# Shaping a nanobody against a Rothia repeat protein

A tryptophan in one of the helices was the most distinctive residue of this site on a tetratricopeptide repeat protein from Rothia. Around it lay leucines, isoleucines, several aspartates and a loop bearing a tyrosine. The binder was a 125-residue nanobody. All structures and binding effects described here were predicted by computer, not measured.

Target sequence: TAWSKIRREKEIDPKTYAQAQLGLGTAYAESGKPDQAIKTWSSISHDDDPKTYADAQLNLGNTYDDLGKLDEAIKTWSSISHDDDPETYA

Starting nanobody: QVQLQESGGGLVQAGGSLRLSCAASGRTDYILPSGWFRQAPGKEREFVAAITGRRSSAKYVDSVKGRFTISRDNSKNTVYLEMNSLKPEDTAVYYCGALVLTPGSEGVLYVEHYWGQGTQVTVSS

Structure prediction before any mutation:
């Protein structure tokens, strides 16, 4: 299935997977499909690629803000971690 | 760097009103949300209100809903807290805070918290 293929690509090359998902989410947002953009960007984890994760979290927070979902926006932006200790900054 | 400066605090009788201002300077284009926190003597700092950069949407702690209004003047990089129907329980040092987007090593983004030095609000009976 498409989900199984996505899972296998993530396991083999997580950085390229994360970059592709970032671009796909951006394409959804530019096409006026913010719910699909949110879903796509939410699939990116910090372990896949910390830089792409931070970029995705920024896009996600900005999209929640555009939708008027203030609690979600603030939570998402607050999750963007420091380079030194990403899991403890909140 | 971002600097935040609060003003507008003072002494007011219960039922009165004050308007606090938080003027931002420095890398103000990178501020995501801004907000207000307060700290009463012997207590931890608590959230009061927040507003996002481009939206008028606001979030408030339950105890101030209907009495306080947060707003933003985009042209002045200033966030306001209009406080009405003040109660002695609102007595605190009020701090402006902001979440600021910061580029880190190798362009990896992160978010920093910035705080002002605070302004005293005292509500007497």
């Amino acid at each position: 299935t498409a989900w199984s293929k996505i899972r296998r690509e993530k396991e083999i090359d997580p950085k390229t997977y994360a970059q592709a998902q970032l671009g796909l989410g951006t394409a959804y947002a530019e096409s006026g499909k913010p719910d699909q953009a949110i879903k796509t960007w939410s699939s990116i984890s910090h372990d896949d690629d910390p830089k792409t994760y931070a970029d995705a979290q920024l896009n996600l927070g900005n999209t929640y803000d555009d939708l008027g979902k203030l609690d979600e926006a603030i939570k998402t932006w607050s999750s963007i971690s420091h380079d030194d200790d990403p899991e403890t900054y909140a | 760097q971002v600097q935040l400066q609060e003003s507008g605090g003072g002494l007011v009788q219960a039922g009165g009103s004050l308007r606090l201002s938080c003027a931002a300077s420095g890398r103000t284009d990178y501020i995501l949300p801004s907000g207000w926190f307060r700290q009463a003597p012997g207590k931890e700092r608590e959230f009061v209100a927040a507003i996002t950069g481009r939206r008028s949407s606001a979030k408030y702690v339950d105890s101030v809903k209907g009495r306080f209004t947060i707003s933003r003047d985009n042209s002045k990089n200033t966030v306001y807290l209009e406080m009405n129907s003040l109660k002695p329980e609102d007595t605190a040092v009020y701090y402006c805070g902001a979440l600021v987007l910061t580029p880190g090593s190798e362009g990896v983004l992160y978010v920093e918290h910035y705080w002002g030095q605070g302004t005293q609000v005292t509500v007497s009976s």

Residues were numbered sequentially along each chain, not by an antibody scheme. At the start, the nanobody's CDR1 lay against target I74 and W77, CDR2 met target D65, D66, L70, D71 and W77, and CDR3 stretched from target K51 to Y89. Each variant was made from the running best and compared with it.

## 1. L32->V/Y110->E

L32 in CDR1 had rested on target W77, and Y110 in CDR3 on target H82. The variant was predicted to bind far more weakly and was dropped. No reliable pose emerged. Valine may have been too short to reach the tryptophan, or glutamate unwelcome on an acidic target.

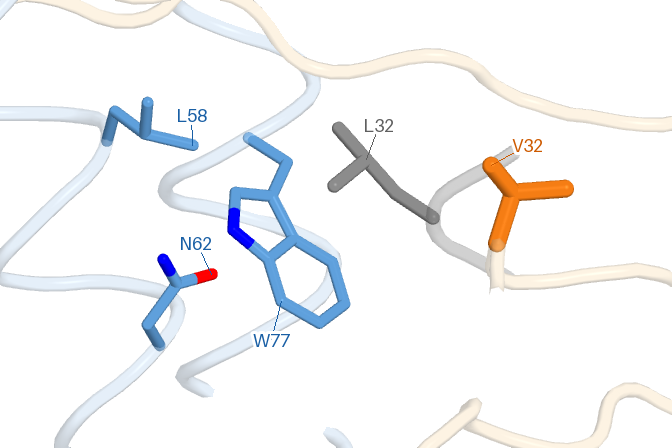
L32->V near target L58, N62 and W77, laid onto the earlier pose, with the old side chain gray, the new one orange and target residues blue. Dashes in these pictures mark polar contacts in a single prediction; a bond that most other predictions lack is treated as absent in the text.

## 2. L109->N/H113->N

In CDR3, L109 had grazed target A54, D55, L58 and I80, while H113 lay against target Y89. The pair came out ahead in the prediction and became the running best. Both asparagines made only glancing contacts, but nanobody F37 now met target T88, and nanobody F47 and A50 met Y89. Removing the histidine may have let this target loop settle against the framework, although neither substitution was tested alone.

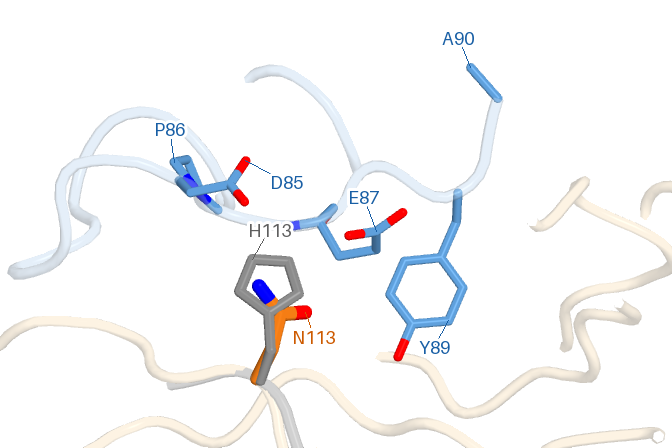
H113->N beside target D85, P86, E87 and Y89.

## 3. R54->Y/S57->Y

In CDR2, R54 had touched target N62 and D65 and formed a salt bridge with D66, while S57 sat against target L70. This variant underperformed badly in silico. Y54 only brushed D65, Y57 lay on target G68, and framework F37 and F47 lost contacts with the target's Y89 loop. Trading a charge pair for extra bulk probably suited this acidic patch poorly.

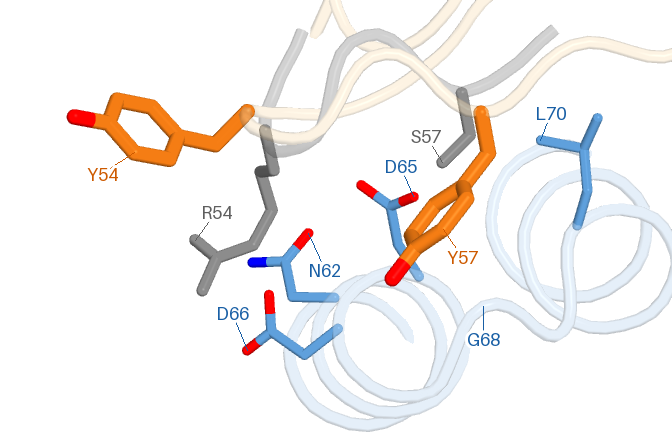
S57->Y and R54->Y near target N62, D65, D66, G68 and L70.

## 4. S57->D/L99->F

S57 had contacted target L70, and L99 in CDR3 had leaned on target Y89. The combination was computed to be strongly unfavorable, with no dependable placement on the target. Aspartate may have been repelled by target D65, or phenylalanine may have crowded Y89.

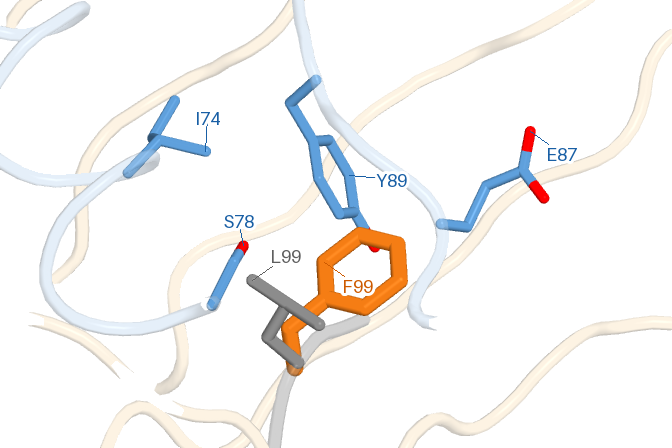
L99->F near target I74, S78, E87 and Y89, laid onto the earlier pose.

## 5. L32->Y/V108->I

L32 had packed against target L58 and W77, and V108 in CDR3 against target P50 and K51. The variant came out far behind in the prediction, and its pose was uncertain. Both side chains grew, so crowding was plausible at either position.

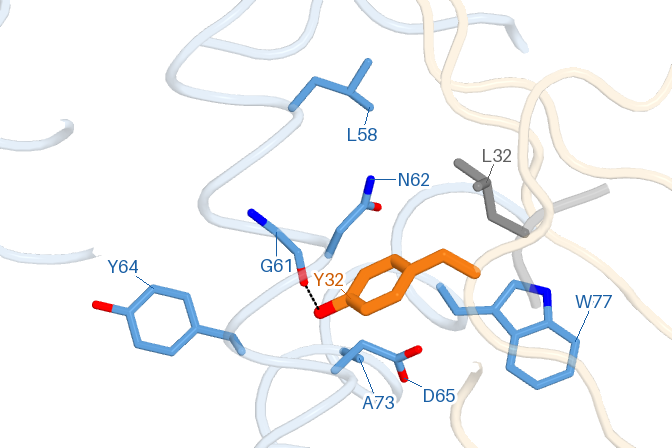
L32->Y among target L58, G61, N62, Y64, D65 and W77.

## 6. P33->E/R54->Y

P33 in CDR1 had nestled against target I74, W77 and Y89, and R54 had paired with target D66. Predicted binding was much weaker, and no convincing complex formed. The pair likely put a charge into a hydrophobic patch while removing a useful one from the acidic patch.

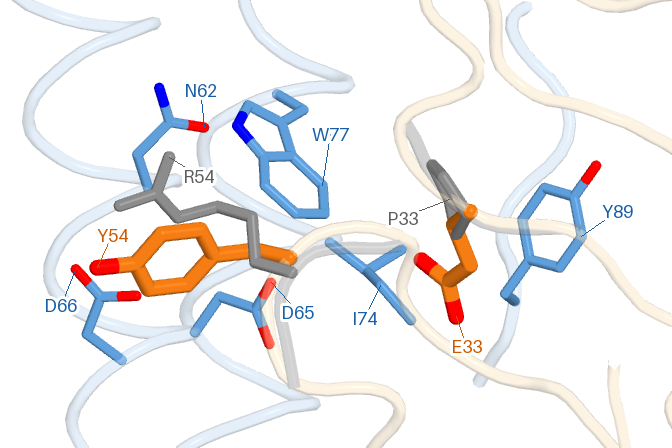
R54->Y and P33->E near target N62, D65, D66, I74, W77 and Y89, laid onto the earlier pose.

## 7. P33->V

The same proline, against target I74, W77 and Y89, was now replaced on its own. The variant was predicted to bind more tightly and became the running best. V33 kept the same partners, so the contacts alone did not explain the gain. Valine, still small and nonpolar, may have fitted more closely or relaxed the CDR1 backbone.

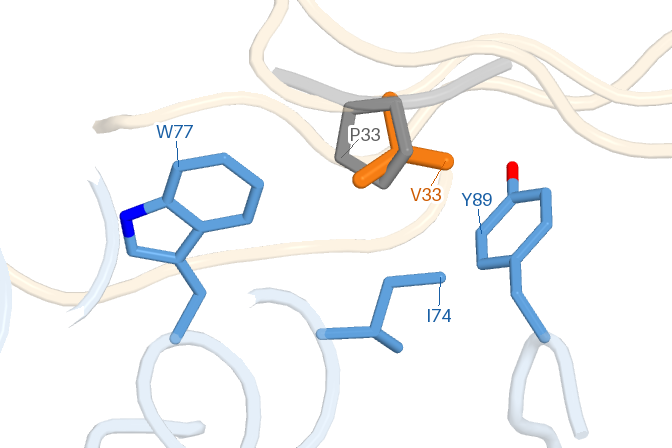
P33->V beside target I74, W77 and Y89.

## 8. L99->I/Y110->Q

L99 had packed against target Y89 and hydrogen-bonded to it through its backbone, while Y110 lay on target H82. The pair was predicted to be harmless but no help, and was not kept. I99 retained only the packing, and Q110 hydrogen-bonded to target S81. Nanobody K59 and N109 gained hydrogen bonds to the target's Y89 backbone and D55, respectively, but K59 lost packing with target D71 and nanobody V111 lost its backbone bond to target I80. Gains and losses apparently balanced.

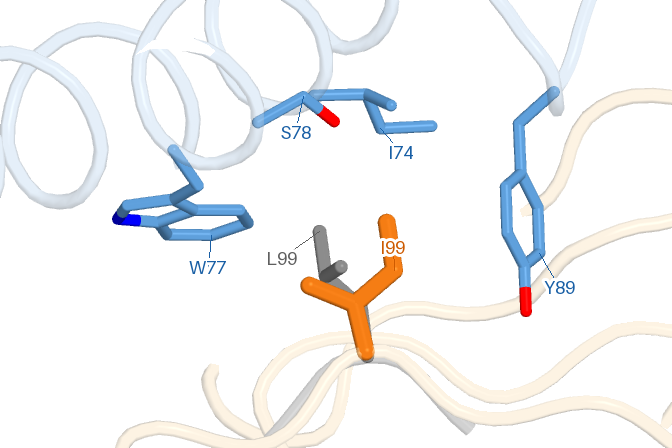
L99->I beside target I74, W77, S78 and Y89.

## 9. L32->W/L99->W

L32 had touched target L58 and W77, and L99 target Y89. The double substitution was predicted to be very harmful, and the nanobody found no trustworthy pose. One or both indole rings were probably too large for spaces already lined by the target's own aromatics.

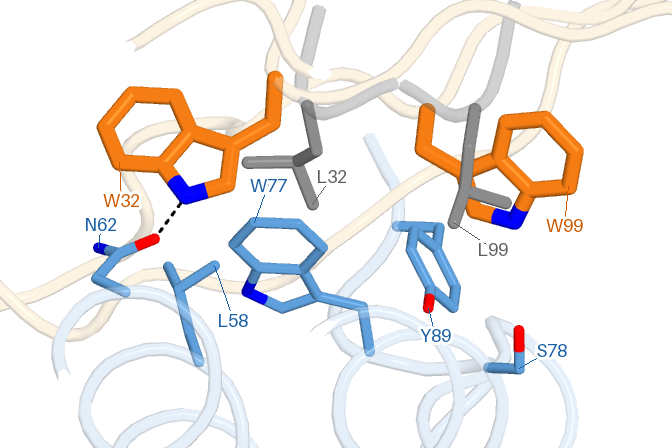
L32->W and L99->W near target L58, N62, W77, S78 and Y89.

## 10. S57->N/V111->T

S57 by now only skimmed target L70. V111 in CDR3 had packed against target I80 and S81, with a backbone hydrogen bond to I80. This variant outperformed the running best in silico and replaced it.

N57 hydrogen-bonded to the side chain and backbone of target D65 and packed against L70. T111 kept its hold on I80, bonded through its hydroxyl to the target backbone at W77 and S81, and added main-chain bonds to S81 and H82. Nanobody R55 gained a bond to D65, L99 reached W77, and K59 bonded to the Y89 backbone while losing packing with D71. Threonine offered valine's shape with a polar tip, and asparagine a donor for an acidic neighbor, so either or both could have helped.

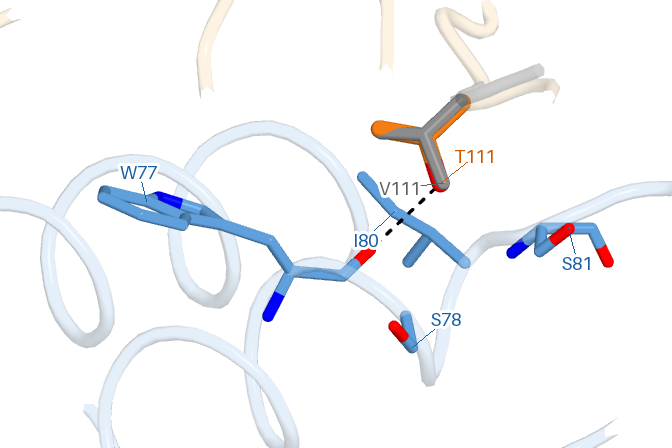
V111->T beside target W77, S78, I80 and S81.

## 11. L32->S/T52->P

L32 had lain on target L58 and W77. T52 in CDR2 had hydrogen-bonded to target D65 and packed against D65, L70 and W77. The variant fell far behind in the prediction. It took a different pose, with S32 on target K69 and P52 on target D66 and L70. Losing both residues' grip on W77 probably released the original arrangement.

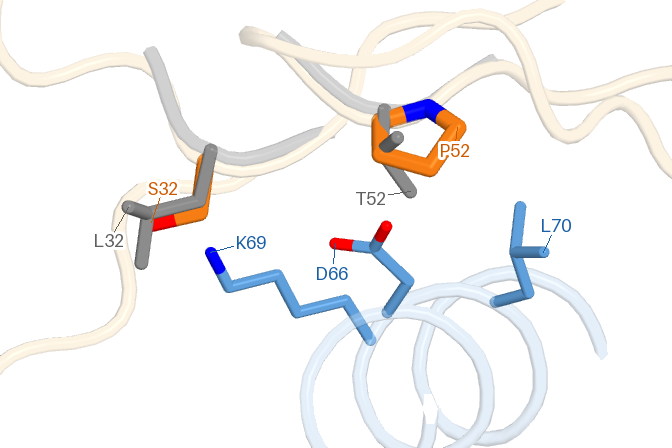
T52->P and L32->S near target D66, K69 and L70, with the old binder laid onto the new pose.

## 12. E112->I

E112 in CDR3 had only brushed target S81 and D83. The substitution was computed to be neutral and was not adopted. I112 grazed D83, and nanobody K59 lost its bond to the target's Y89 backbone. Position 112 seemed too peripheral for a hydrophobic side chain to pay off.

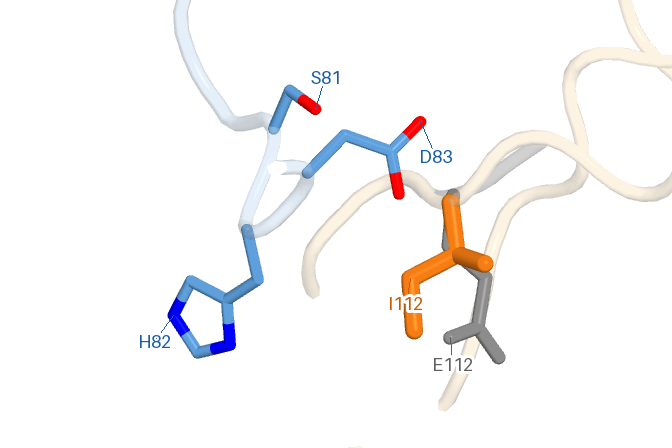
E112->I near target S81, H82 and D83.

## 13. E112->Q

Glutamine took the place of the same glutamate at the edge of target S81 and D83. Predicted binding was essentially unchanged, and the running best stood. Q112 made only slight contact with D83, suggesting that any repulsion between glutamate and that aspartate had been minor.

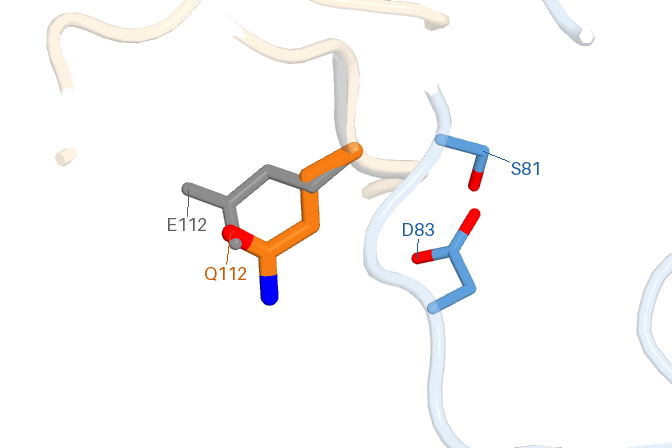
E112->Q near target S81 and D83.

## 14. E112->Y

A ring now replaced E112 and its light contacts with target S81 and D83. The variant drew level in silico and was not retained. Y112 packed against target H82 and D85, and nanobody N113 gained bonds to D85. However, backbone bonds from nanobody L99, T111 and N113 to target Y89, S81 and D83, respectively, disappeared. The new contacts seemed merely to replace old ones.

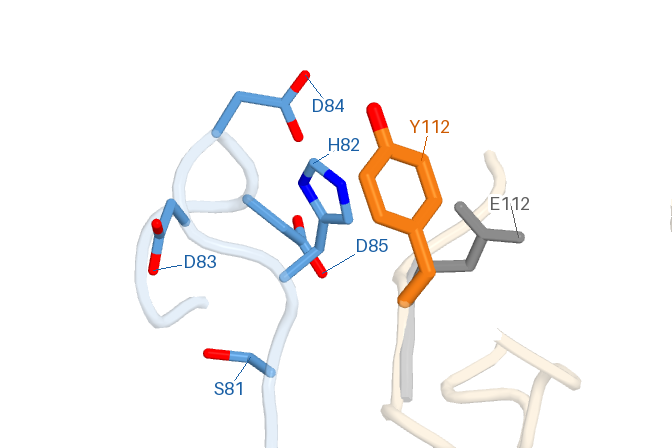
E112->Y near target S81, H82, D83, D84 and D85.

## 15. R54->D/V108->I

R54 had touched target N62 and paired with D66, while V108 rested on target P50 and K51. The pair was computed to be highly unfavorable and yielded no credible pose. Charge reversal beside target D65 and D66 was a likely cause, though V108->I had also appeared in variant 5 and could have contributed.

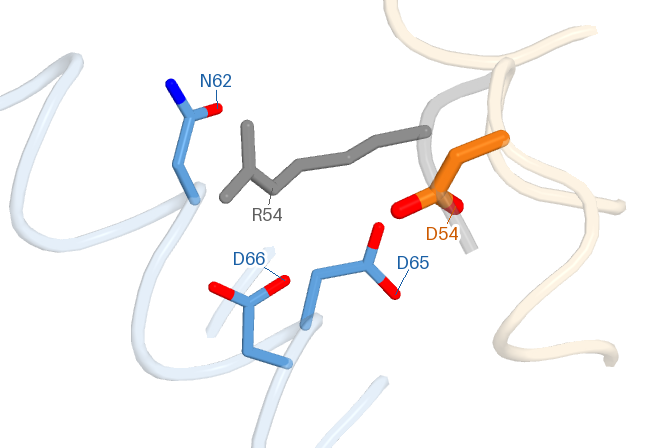
R54->D near target N62, D65 and D66, laid onto the earlier pose.

## 16. T52->G

T52 had linked target D65, by a hydrogen bond, with the nonpolar L70 and W77. With glycine there, the nanobody was predicted to bind much more weakly, and its position could not be established. This lone substitution suggested that threonine's hydroxyl, its packing or its restraint on the loop mattered greatly.

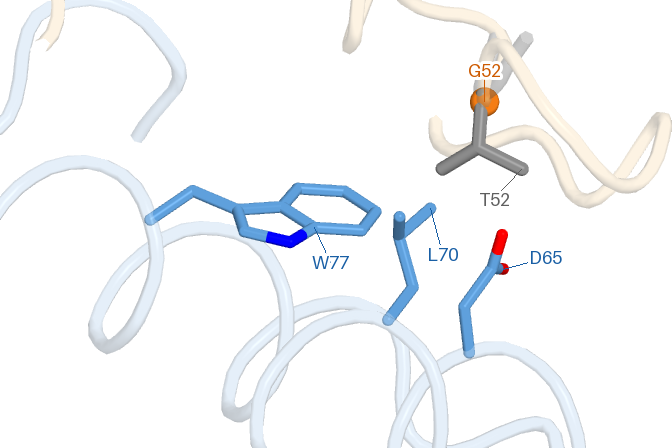
T52->G near target D65, L70 and W77, laid onto the earlier pose.

## 17. K59->H

K59 in CDR2 had packed against target L70, formed a salt bridge with D71 and hydrogen-bonded to the Y89 backbone. The substitution was predicted to be harmful. H59 kept only L70, and the pose shifted. Nanobody Y110 and T111 gained contacts with target S81 and I80, but V33 lost W77, and both V33 and F37 lost Y89. Histidine, shorter and mostly uncharged, probably could not span lysine's partners.

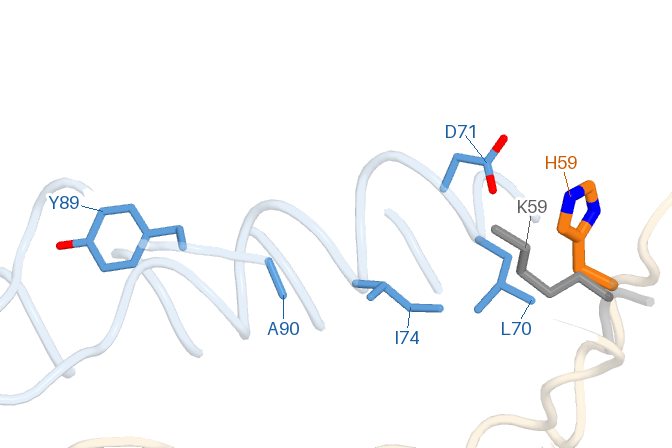
K59->H near target L70, D71, I74, Y89 and A90.

## 18. S34->P/L99->F

S34 in CDR1 had grazed target Y89, while L99 packed against target W77 and Y89 and bonded to Y89 through its backbone. The variant underperformed by a wide margin in silico. P34 still grazed Y89, and F99 added target S78 but lost the backbone bond. Nanobody F47 and K59 also lost Y89, and R55 lost its salt bridge to target D66. The ring may have displaced Y89, or proline may have distorted CDR1.

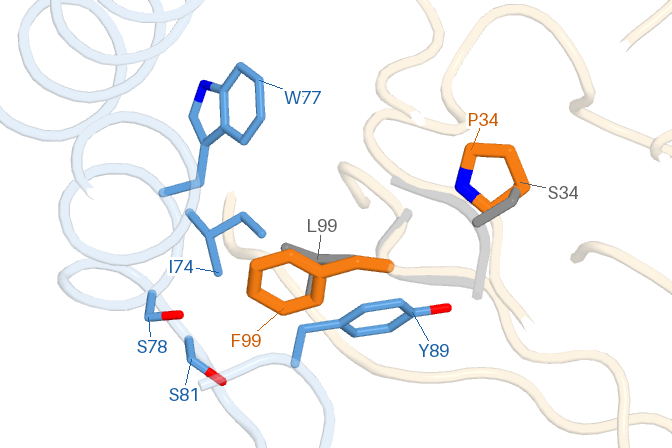
L99->F and S34->P near target I74, W77, S78, S81 and Y89.

## What the predictions favored

Variant 10 was the best overall, carrying P33->V/S57->N/L109->N/V111->T/H113->N. It came out far ahead of the start in the prediction, with a confidently modelled interface.

Final nanobody: QVQLQESGGGLVQAGGSLRLSCAASGRTDYILVSGWFRQAPGKEREFVAAITGRRSNAKYVDSVKGRFTISRDNSKNTVYLEMNSLKPEDTAVYYCGALVLTPGSEGVNYTENYWGQGTQVTVSS

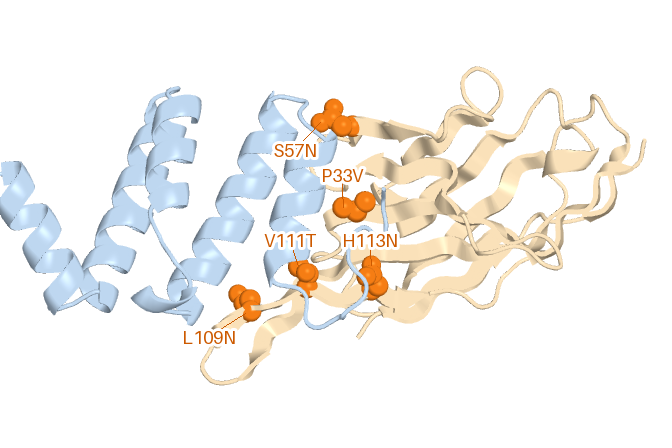
The final complex, with the target pale blue, the binder pale orange and side chains that differ from the start as orange spheres.

Around target W77 and Y89, the predictions favored modest aliphatic side chains: leucine at nanobody position 32, valine at 33, and leucine or isoleucine at 99, with framework F37 and F47 against the Y89 loop. Every variant with an aromatic at 32 or 99 fared much worse, although each carried a second substitution.

Facing target D65, D66 and D71, they favored hydrogen-bond donors and positive charge, supplied by nanobody T52, R54, R55, N57 and K59. In CDR3 they favored small polar residues, with T111 bonding to the target backbone and N113 to target D83 and T88. Position 112 tolerated varied side chains without benefit.

The changes to avoid, by these predictions, were removing the side chain of T52, shortening K59 to histidine and, on the evidence of paired substitutions, replacing L32 or R54, placing acids at 33 or 57, or crowding the target's two aromatic residues.